Scientist: The target is the bacterial toxin RelE2: MPIVWLPAAVQDIIHIRTYISDNDPVSARNVAQRIDQSVSNLAKMPNMGRPGRLLGTRELVVSGTPYLAVYRVQNSRVEILRVLHGRQPFPDNDTI

The starting binder is an antibody Fv: VH: EVQLVESGGDLVKPGGSLKLSCAASRFTFDDSWMSWVRQTPDKRLEWVATINEDEDDTYYPDSVKGRFTISRDNAKNTLYLQMSSLRSEDTAMYYCARFDNFYLEYWGQGTSVTVSS VL: DVVMTQTPLSLPVSLGDQASISCRSSQSLVFLDDYTLLHWYLQKPGQSPKVLMYKASNRYSGVSDRFSGSGSGTDFTLKISRVEAEDLGVYFCSQSLYQTLTFGAGTKLELK

Structure prediction before any mutation:
């Protein structure tokens, strides 16, 4: 099953790598590699993530990092929507 | 070209049960998310249930959670809604729909459910 | 729960008029600065609903460029630049963010 990285997810990876590299370039590379490896497993096991907070999505916790990938499985593709820090809030009912 | 045809709507008494079917054709059913949405007599639309491509995940609003079960048979290209403990407020036209890209892309023609003494 | 409020509930028009329909959400519909999960459906008389606009401003395939959607966060507008007879029916806004799908009450576009 092909994996498609949507533009926002690509920007998330760039931001994550840049943020970590300011303090520890080796850790930045390691985190990016862990994210890439974890996401690549979805090609064979698209349902391994937990049900997402957004209807129509799943969330894959990237082991050994504080990050998760928000993705959906649709039309025989795995689409990576975002890569977020695990403490980053999603929109909630009390935000307004 | 997508085709969704609902069936199984009927008149039932409160507390009764009913199983709706939706026959899907002209698209790849087994990799699509599917939903049920109902339209009440006052013409309001209410979401009822959503299921992913392989039944691993099901979603319901609180109004039907525990009473309704969405399911699918991918070998038969058929979506189901098992309704139980029916109430008069469940009276509606029931549509099946393909949930794609966070919206309801294709809708069937509907099947009518009336819950009345 | 996310409440979707449409105004007006009835919009009488003459053919060729510009029409404008408002939809207000009780909460922001922006998902992570990227997606605005507000959609518009049209239900023509005797038919099931059909998608018209998705993600606030995108016309679904085959929808006339007479339709445009706009809005930010919580306030959204659907405009029809020149109403034609085929546009008559009930317009519903909908949100798909908060693990739910909720709909506005509908706006009936009808001839004066």
């Amino acid at each position: 099953m092909p994996i498609v990285w949507l533009p926002a997810a690509v920007q998330d990876i760039i931001h994550i790598r840049t943020y970590i590299s300011d303090n520890d370039p080796v850790s930045a590379r390691n985190v990016a590699q862990r994210i890439d490896q974890s996401v690549s497993n979805l090609a064979k096991m698209p349902n391994m993530g937990r049900p997402g907070r957004l209807l129509g999505t799943r969330e894959l916790v990237v082991s050994g990092t504080p990050y998760l990938a928000v993705y959906r499985v649709q039309n025989s593709r795995v689409e990576i929507l975002r890569v977020l820090h695990g403490r980053q809030p999603f929109p909630d009912n009390d935000t307004i | 070209e997508v085709q969704l045809v609902e069936s199984g709507g009927d008149l039932v008494k409160p507390g009764g049960s009913l199983k709706l079917s939706c026959a899907a054709s002209r698209f790849t059913f087994d990799d699509s998310w599917m939903s049920w949405v109902r339209q009440t007599p006052d013409k309001r639309l209410e979401w009822v249930a959503t299921i992913n491509e392989d039944e691993d995940d099901t979603y319901y609003p609180d109004s039907v959670k525990g009473r309704f079960t969405i399911s699918r048979d991918n070998a038969k290209n058929t979506l189901y809604l098992q309704m139980s403990s029916l109430r008069s407020e469940d009276t509606a036209m029931y549509y099946c729909a393909r949930f794609d890209n966070f919206y309801l892309e294709y809708w069937g023609q509907g099947t009518s459910v009336t819950v009345s003494s | 729960d996310v409440v979707m409020t449409q105004t007006p509930l009835s919009l009488p028009v003459s053919l060729g008029d510009q029409a404008s329909i408002s939809c207000r959400s009780s909460q922001s519909l922006v998902f992570l600065d990227d997606y605005t999960l507000l959609h518009w459906y049209l239900q023509k008389p005797g038919q099931s609903p059909k998608v018209l606009m998705y993600k606030a401003s995108n016309r679904y395939s085959g929808v006339s460029d007479r339709f445009s959607g706009s809005g930010s966060g919580t306030d959204f507008t659907l405009k029809i630049s020149r109403v034609e007879a085929e546009d008559l029916g009930v317009y519903f806004c909908s949100q798909s963010l908060y693990q739910t799908l909720t709909f506005g009450a509908g706006t009936k576009l009808e001839l004066k």

Where do they meet?

Colleague: VH and VL gather around the target's Leu54 and Leu55 loop, and VH also reaches Arg58 and the stretch from Arg72 to Ser76. All structures and outcomes here are computed, not measured. Binder residues carry a VH or VL label, and numbering runs sequentially along each chain.

Scientist: What does VH Glu53 to Tyr do?

Colleague: It comes out about level in the prediction. This CDR-H2 residue still rests against target Val73 and adds a hydrogen bond to Asn47, but VH Asp31 loses its backbone bond to target Asn75. These may cancel out. The starting design remains the current lead.

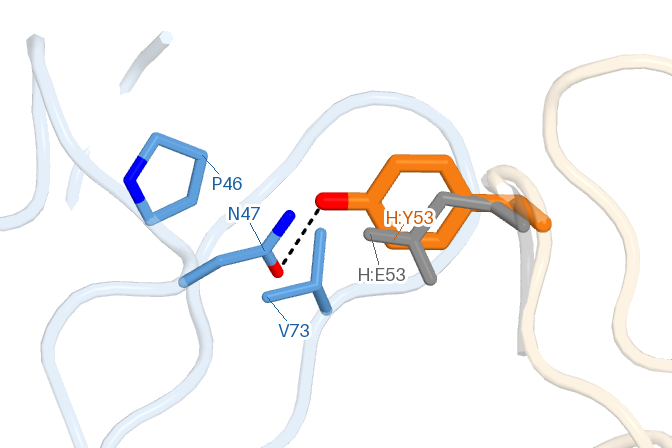
VH Glu53 to Tyr near target Asn47 and Val73, with the old side chain gray, the new one orange and target residues blue. Throughout, dashed lines are the polar contacts of just the one model drawn; only those that persist from model to model count as bonds in the text.

Scientist: And VH Asn101 to Asp with VL Phe31 to Tyr?

Colleague: The pair comes out ahead in the prediction and becomes the current lead. In CDR-H3, a hydrogen bond to target Arg72 becomes a salt bridge. In CDR-L1, the ring keeps target Leu54 but leaves Phe90. Charge pairing plausibly outweighs that loss and others in VH, though neither edit is isolated.

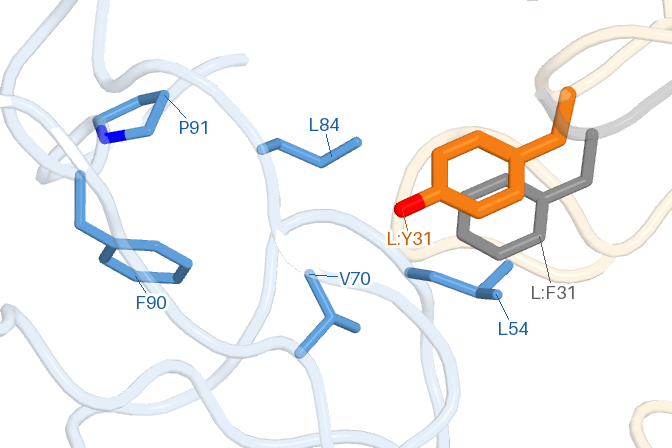
VL Phe31 to Tyr beside target Leu54 and Phe90.

Scientist: What about VL Tyr31 to His?

Colleague: That falls far behind the current lead, with no reliable pose predicted. Tyrosine lies against target Leu54, and a smaller, more polar ring may suit that hydrophobic neighbor poorly.

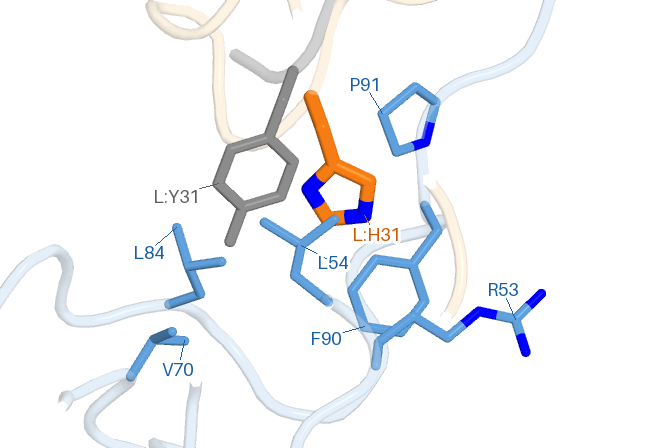
VL Tyr31 to His with target Leu54, Val70 and Leu84.

Scientist: How does VH Asp101 to Tyr fare?

Colleague: It comes out far behind in the prediction. The binder's placement is uncertain, but a bulky, neutral ring cannot form the salt bridge to target Arg72, which probably contributes.

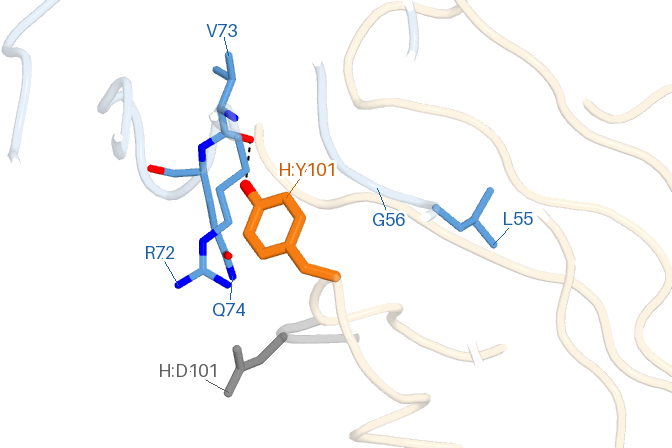
VH Asp101 to Tyr near target Arg72 and Gln74.

Scientist: Suppose a step combines VH Thr50 to Ile, VL Tyr31 to Phe and VL Gln99 to Leu.

Colleague: The prediction puts it behind. Isoleucine and leucine both meet target Leu55, and phenylalanine regains Phe90. However, VL Leu99 in CDR-L3 gives up glutamine's hydrogen bond to the target's Gly52 backbone. Extra hydrophobic contact may not repay that loss.

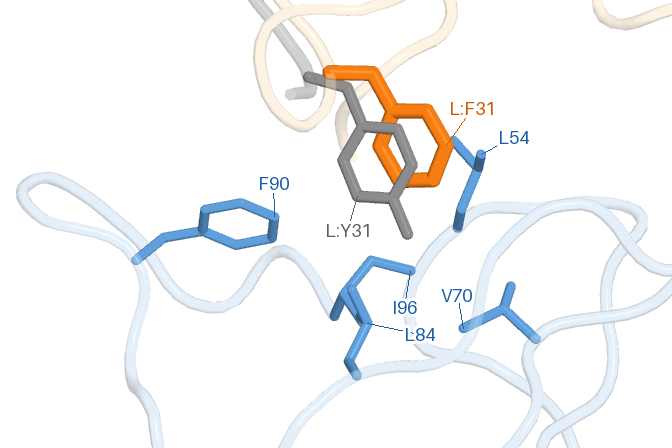
VL Tyr31 to Phe beside target Leu54 and Phe90.

Scientist: What of VH Trp33 to Ser, VL Leu97 to Asn and VL Gln99 to Arg?

Colleague: Together they come out behind. The arginine bonds to the target backbone at Pro51, Gly52 and Arg53, while VL residue 97 stays marginal. In CDR-H1, serine loses the contact that tryptophan makes with target Gly56. Glycine leaves room for a broad ring to approach, so removing that ring may be the cost.

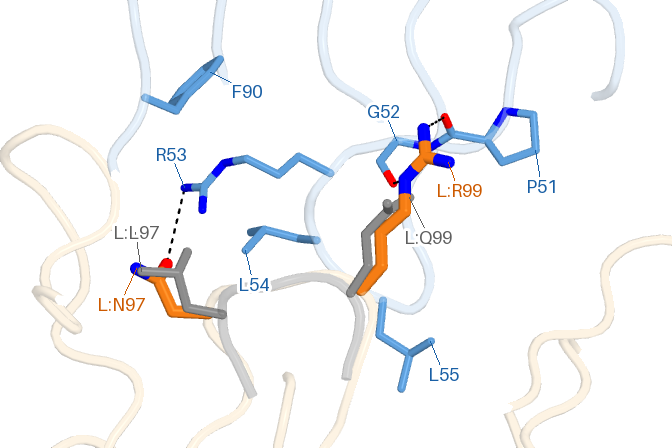
VL Gln99 to Arg and VL Leu97 to Asn along target Pro51 through Leu55.

Scientist: And VL Gln99 to Phe with VL Leu101 to Val?

Colleague: This step lands far behind in the prediction. Phenylalanine lies against target Gly52 and Arg53, with a backbone bond to the latter, but loses the hydrogen bond to Gly52. The shorter valine only grazes target Leu55. Either loss could matter.

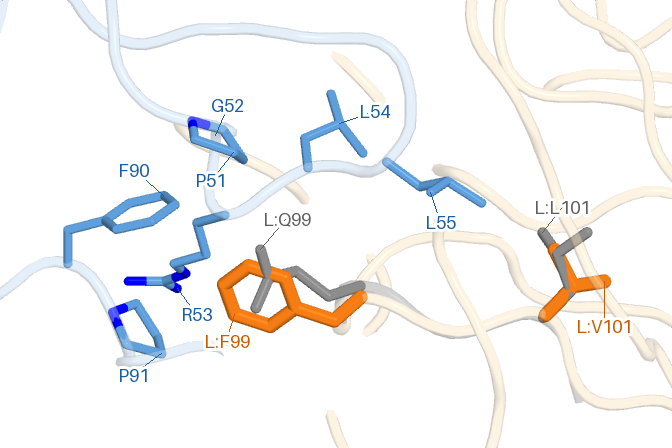
VL Gln99 to Phe and VL Leu101 to Val near target Gly52, Arg53 and Leu55.

Scientist: What happens with VL Tyr35 to Lys and VL Tyr98 to Pro?

Colleague: They come out far behind, without a dependable predicted complex. Neither tyrosine has much contact with the target, so contacts don't explain it. Proline might distort CDR-L3 by restricting its backbone.

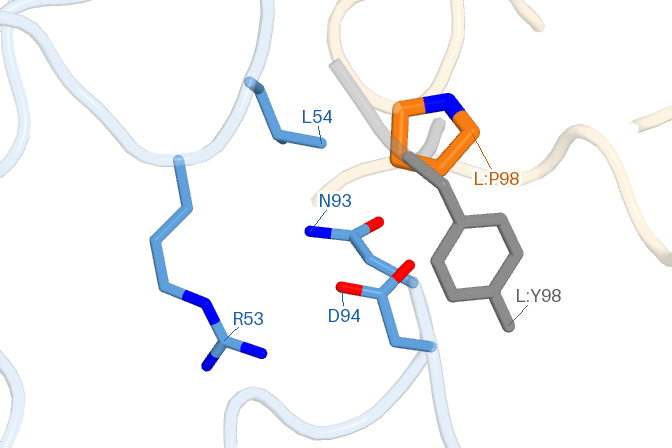
VL Tyr98 to Pro with target Arg53 and Asn93.

Scientist: How about VH Phe102 to Asn with VL Gln99 to Asn?

Colleague: The prediction places them far behind and settles on no clear pose. The VH edit removes a ring that covers target Leu54 and Thr57, and the VL edit shortens a side chain reaching toward Gly52. Both could loosen the fit around this loop.

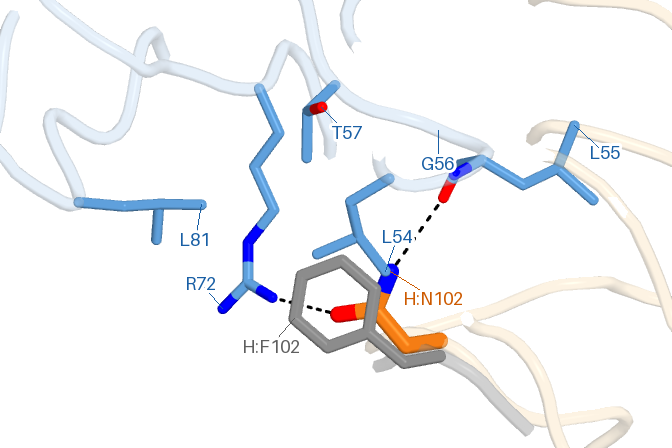
VH Phe102 to Asn near target Leu54 and Thr57.

Scientist: What does VL Tyr98 to Gln do alone?

Colleague: It comes out roughly even, so the current lead stands. Tyrosine only brushes target Arg53, while glutamine makes a backbone-to-backbone bond with Leu55, which VH Thr50 now also contacts more fully. The ring seems dispensable here.

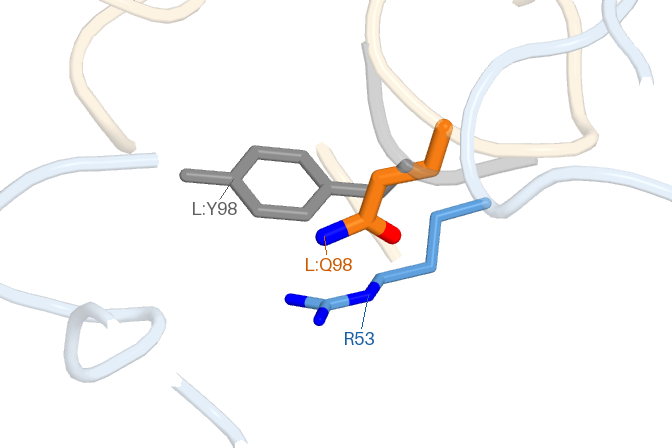
VL Tyr98 to Gln beside target Arg53.

Scientist: And VH Asp101 to Glu with VL Tyr98 to Ile?

Colleague: That pair ends up far behind in the prediction. Glutamate keeps the salt bridge to target Arg72, and isoleucine gains contact with Pro91, Asp92 and Asn93, so the contacts offer no clear cause. The longer acid or the branched isoleucine might strain its loop.

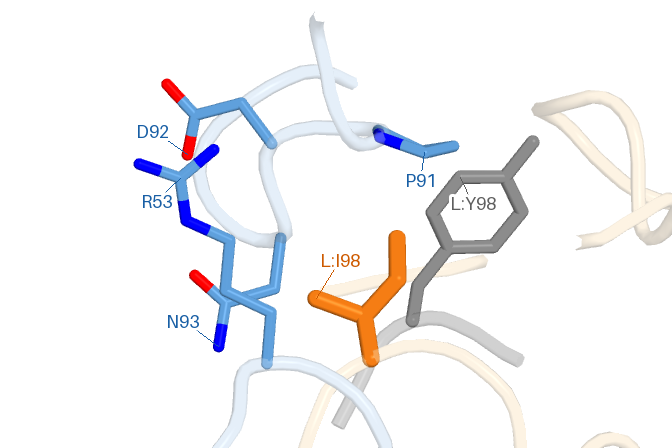
VL Tyr98 to Ile with target Pro91, Asp92 and Asn93.

Scientist: What about VH Asp57 to Ile, VL Tyr98 to Gln and VL Gln99 to Arg?

Colleague: These come out ahead in the prediction, and all enter the current lead. In CDR-H2, VH Ile57 trades a salt bridge with target Arg58 for nonpolar contact with Pro51 and Arg58, while VH Asp56 takes over the bridge. VL Gln98 meets target Asp92, and VL Arg99 bonds to the backbone of Pro51 as well as Gly52. VH Arg98 also regains a bond to target Asn75. Arginine suits exposed carbonyls, but VL Arg99 also appears in a step that falls behind, so credit belongs to the combination.

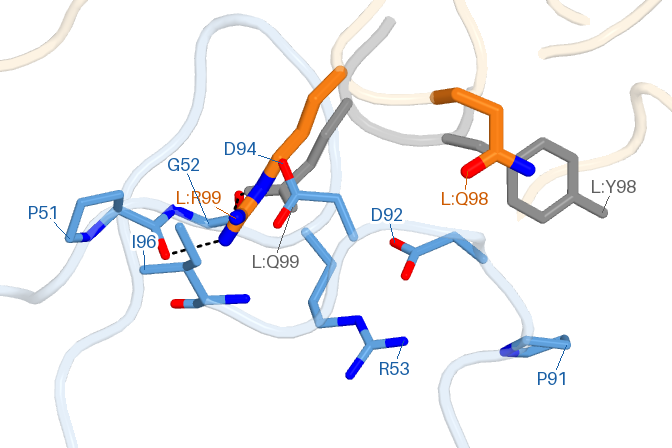
VL Gln99 to Arg and VL Tyr98 to Gln near target Pro51, Gly52 and Asp92.

Scientist: How do VH Thr28 to Asn and VH Asp56 to Pro fare?

Colleague: They drop far behind in the prediction. Asparagine merely skims target Ser76, where threonine has no stable contact. Proline removes the salt bridge to target Arg58, and VH Ile57 loses that residue too, making this the likelier cause.

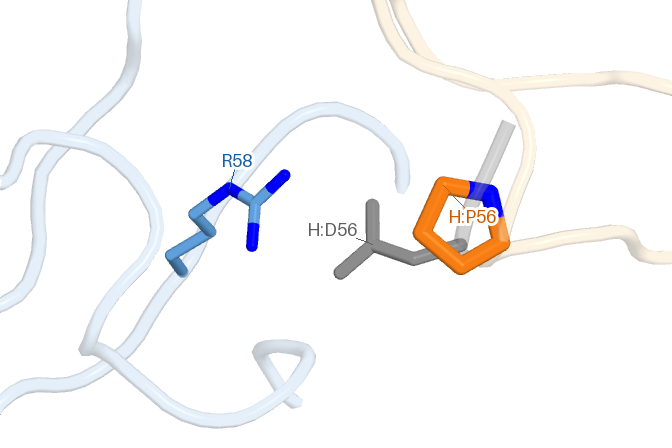
VH Asp56 to Pro beside target Arg58.

Scientist: Suppose we take VH Phe102 to Met, VL Asp34 to Tyr and VL Leu97 to Pro.

Colleague: That set comes out far behind. Methionine meets target Leu81 instead of Leu54 and Thr57, and VH Ile57 slips off Arg58. VL Tyr34 sits more fully against target Ala8 and Arg82, while VL residue 97 remains peripheral. Losing the VH ring or adding proline may outweigh the gains here and elsewhere.

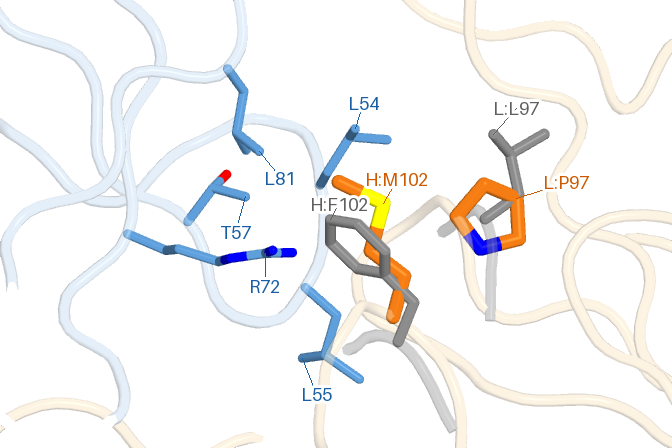
VH Phe102 to Met and VL Leu97 to Pro with target Leu54, Thr57 and Leu81.

Scientist: And VH Asp31 to Ser?

Colleague: It comes out ahead in the prediction and is kept. This CDR-H1 residue retains its bond to the target's Ser76 backbone but loses the Ser76 side chain and Asn75. Meanwhile, the backbone of VH Asp101 gains a bond to target Gln74. A small, neutral residue may let the neighboring loops settle better.

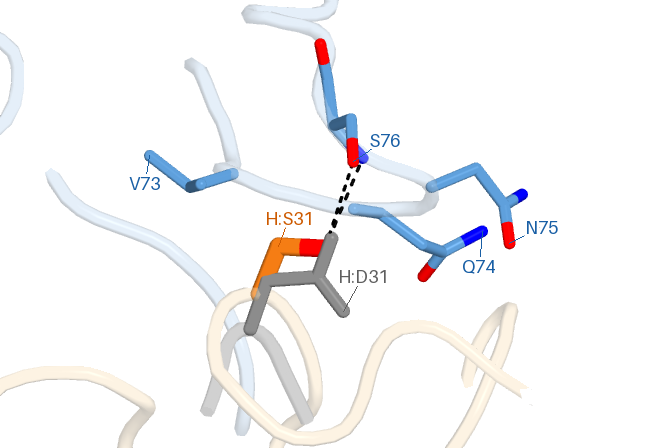
VH Asp31 to Ser near target Gln74, Asn75 and Ser76.

Scientist: Which design is best overall?

Colleague: The one carrying VH Ser31, Ile57 and Asp101 with VL Tyr31, Gln98 and Arg99. It comes out far ahead of the start in the prediction, with moderate confidence in its modelled interface: VH: EVQLVESGGDLVKPGGSLKLSCAASRFTFDSSWMSWVRQTPDKRLEWVATINEDEDITYYPDSVKGRFTISRDNAKNTLYLQMSSLRSEDTAMYYCARFDDFYLEYWGQGTSVTVSS VL: DVVMTQTPLSLPVSLGDQASISCRSSQSLVYLDDYTLLHWYLQKPGQSPKVLMYKASNRYSGVSDRFSGSGSGTDFTLKISRVEAEDLGVYFCSQSLQRTLTFGAGTKLELK

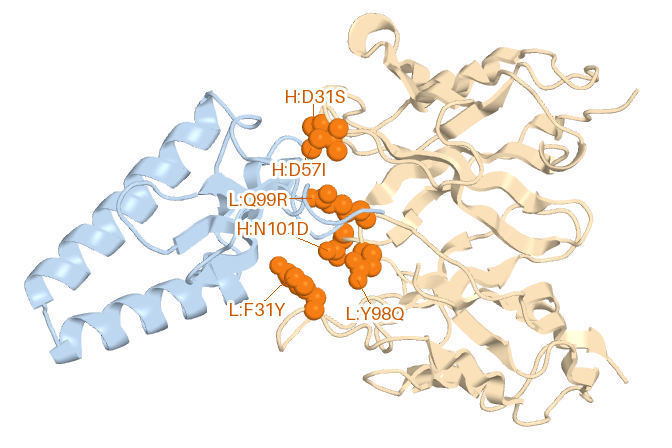
The final complex, with the target pale blue, the binder pale orange and side chains that differ from the start as orange spheres.

Scientist: So what does this target want from a binder?

Colleague: The predictions favor hydrophobic cover over target Leu54 through Thr57, from aromatic VH Trp33, VH Phe102 and VL Tyr31, along with VL Leu101. Around that, they favor aspartates at VH 101 and 56 facing target Arg72 and Arg58, with nonpolar VH Ile57 alongside. They also favor a long hydrogen-bond donor at VL 99 for the target's Pro51 and Gly52 backbone, and small, neutral serine at VH 31. Much of this is inferred from grouped edits.

The clearest things to avoid are histidine at VL 31 and tyrosine at VH 101. Combinations that put proline into these loops, remove the central rings or make VL 99 hydrophobic also fall behind in the prediction, even when they add contacts elsewhere.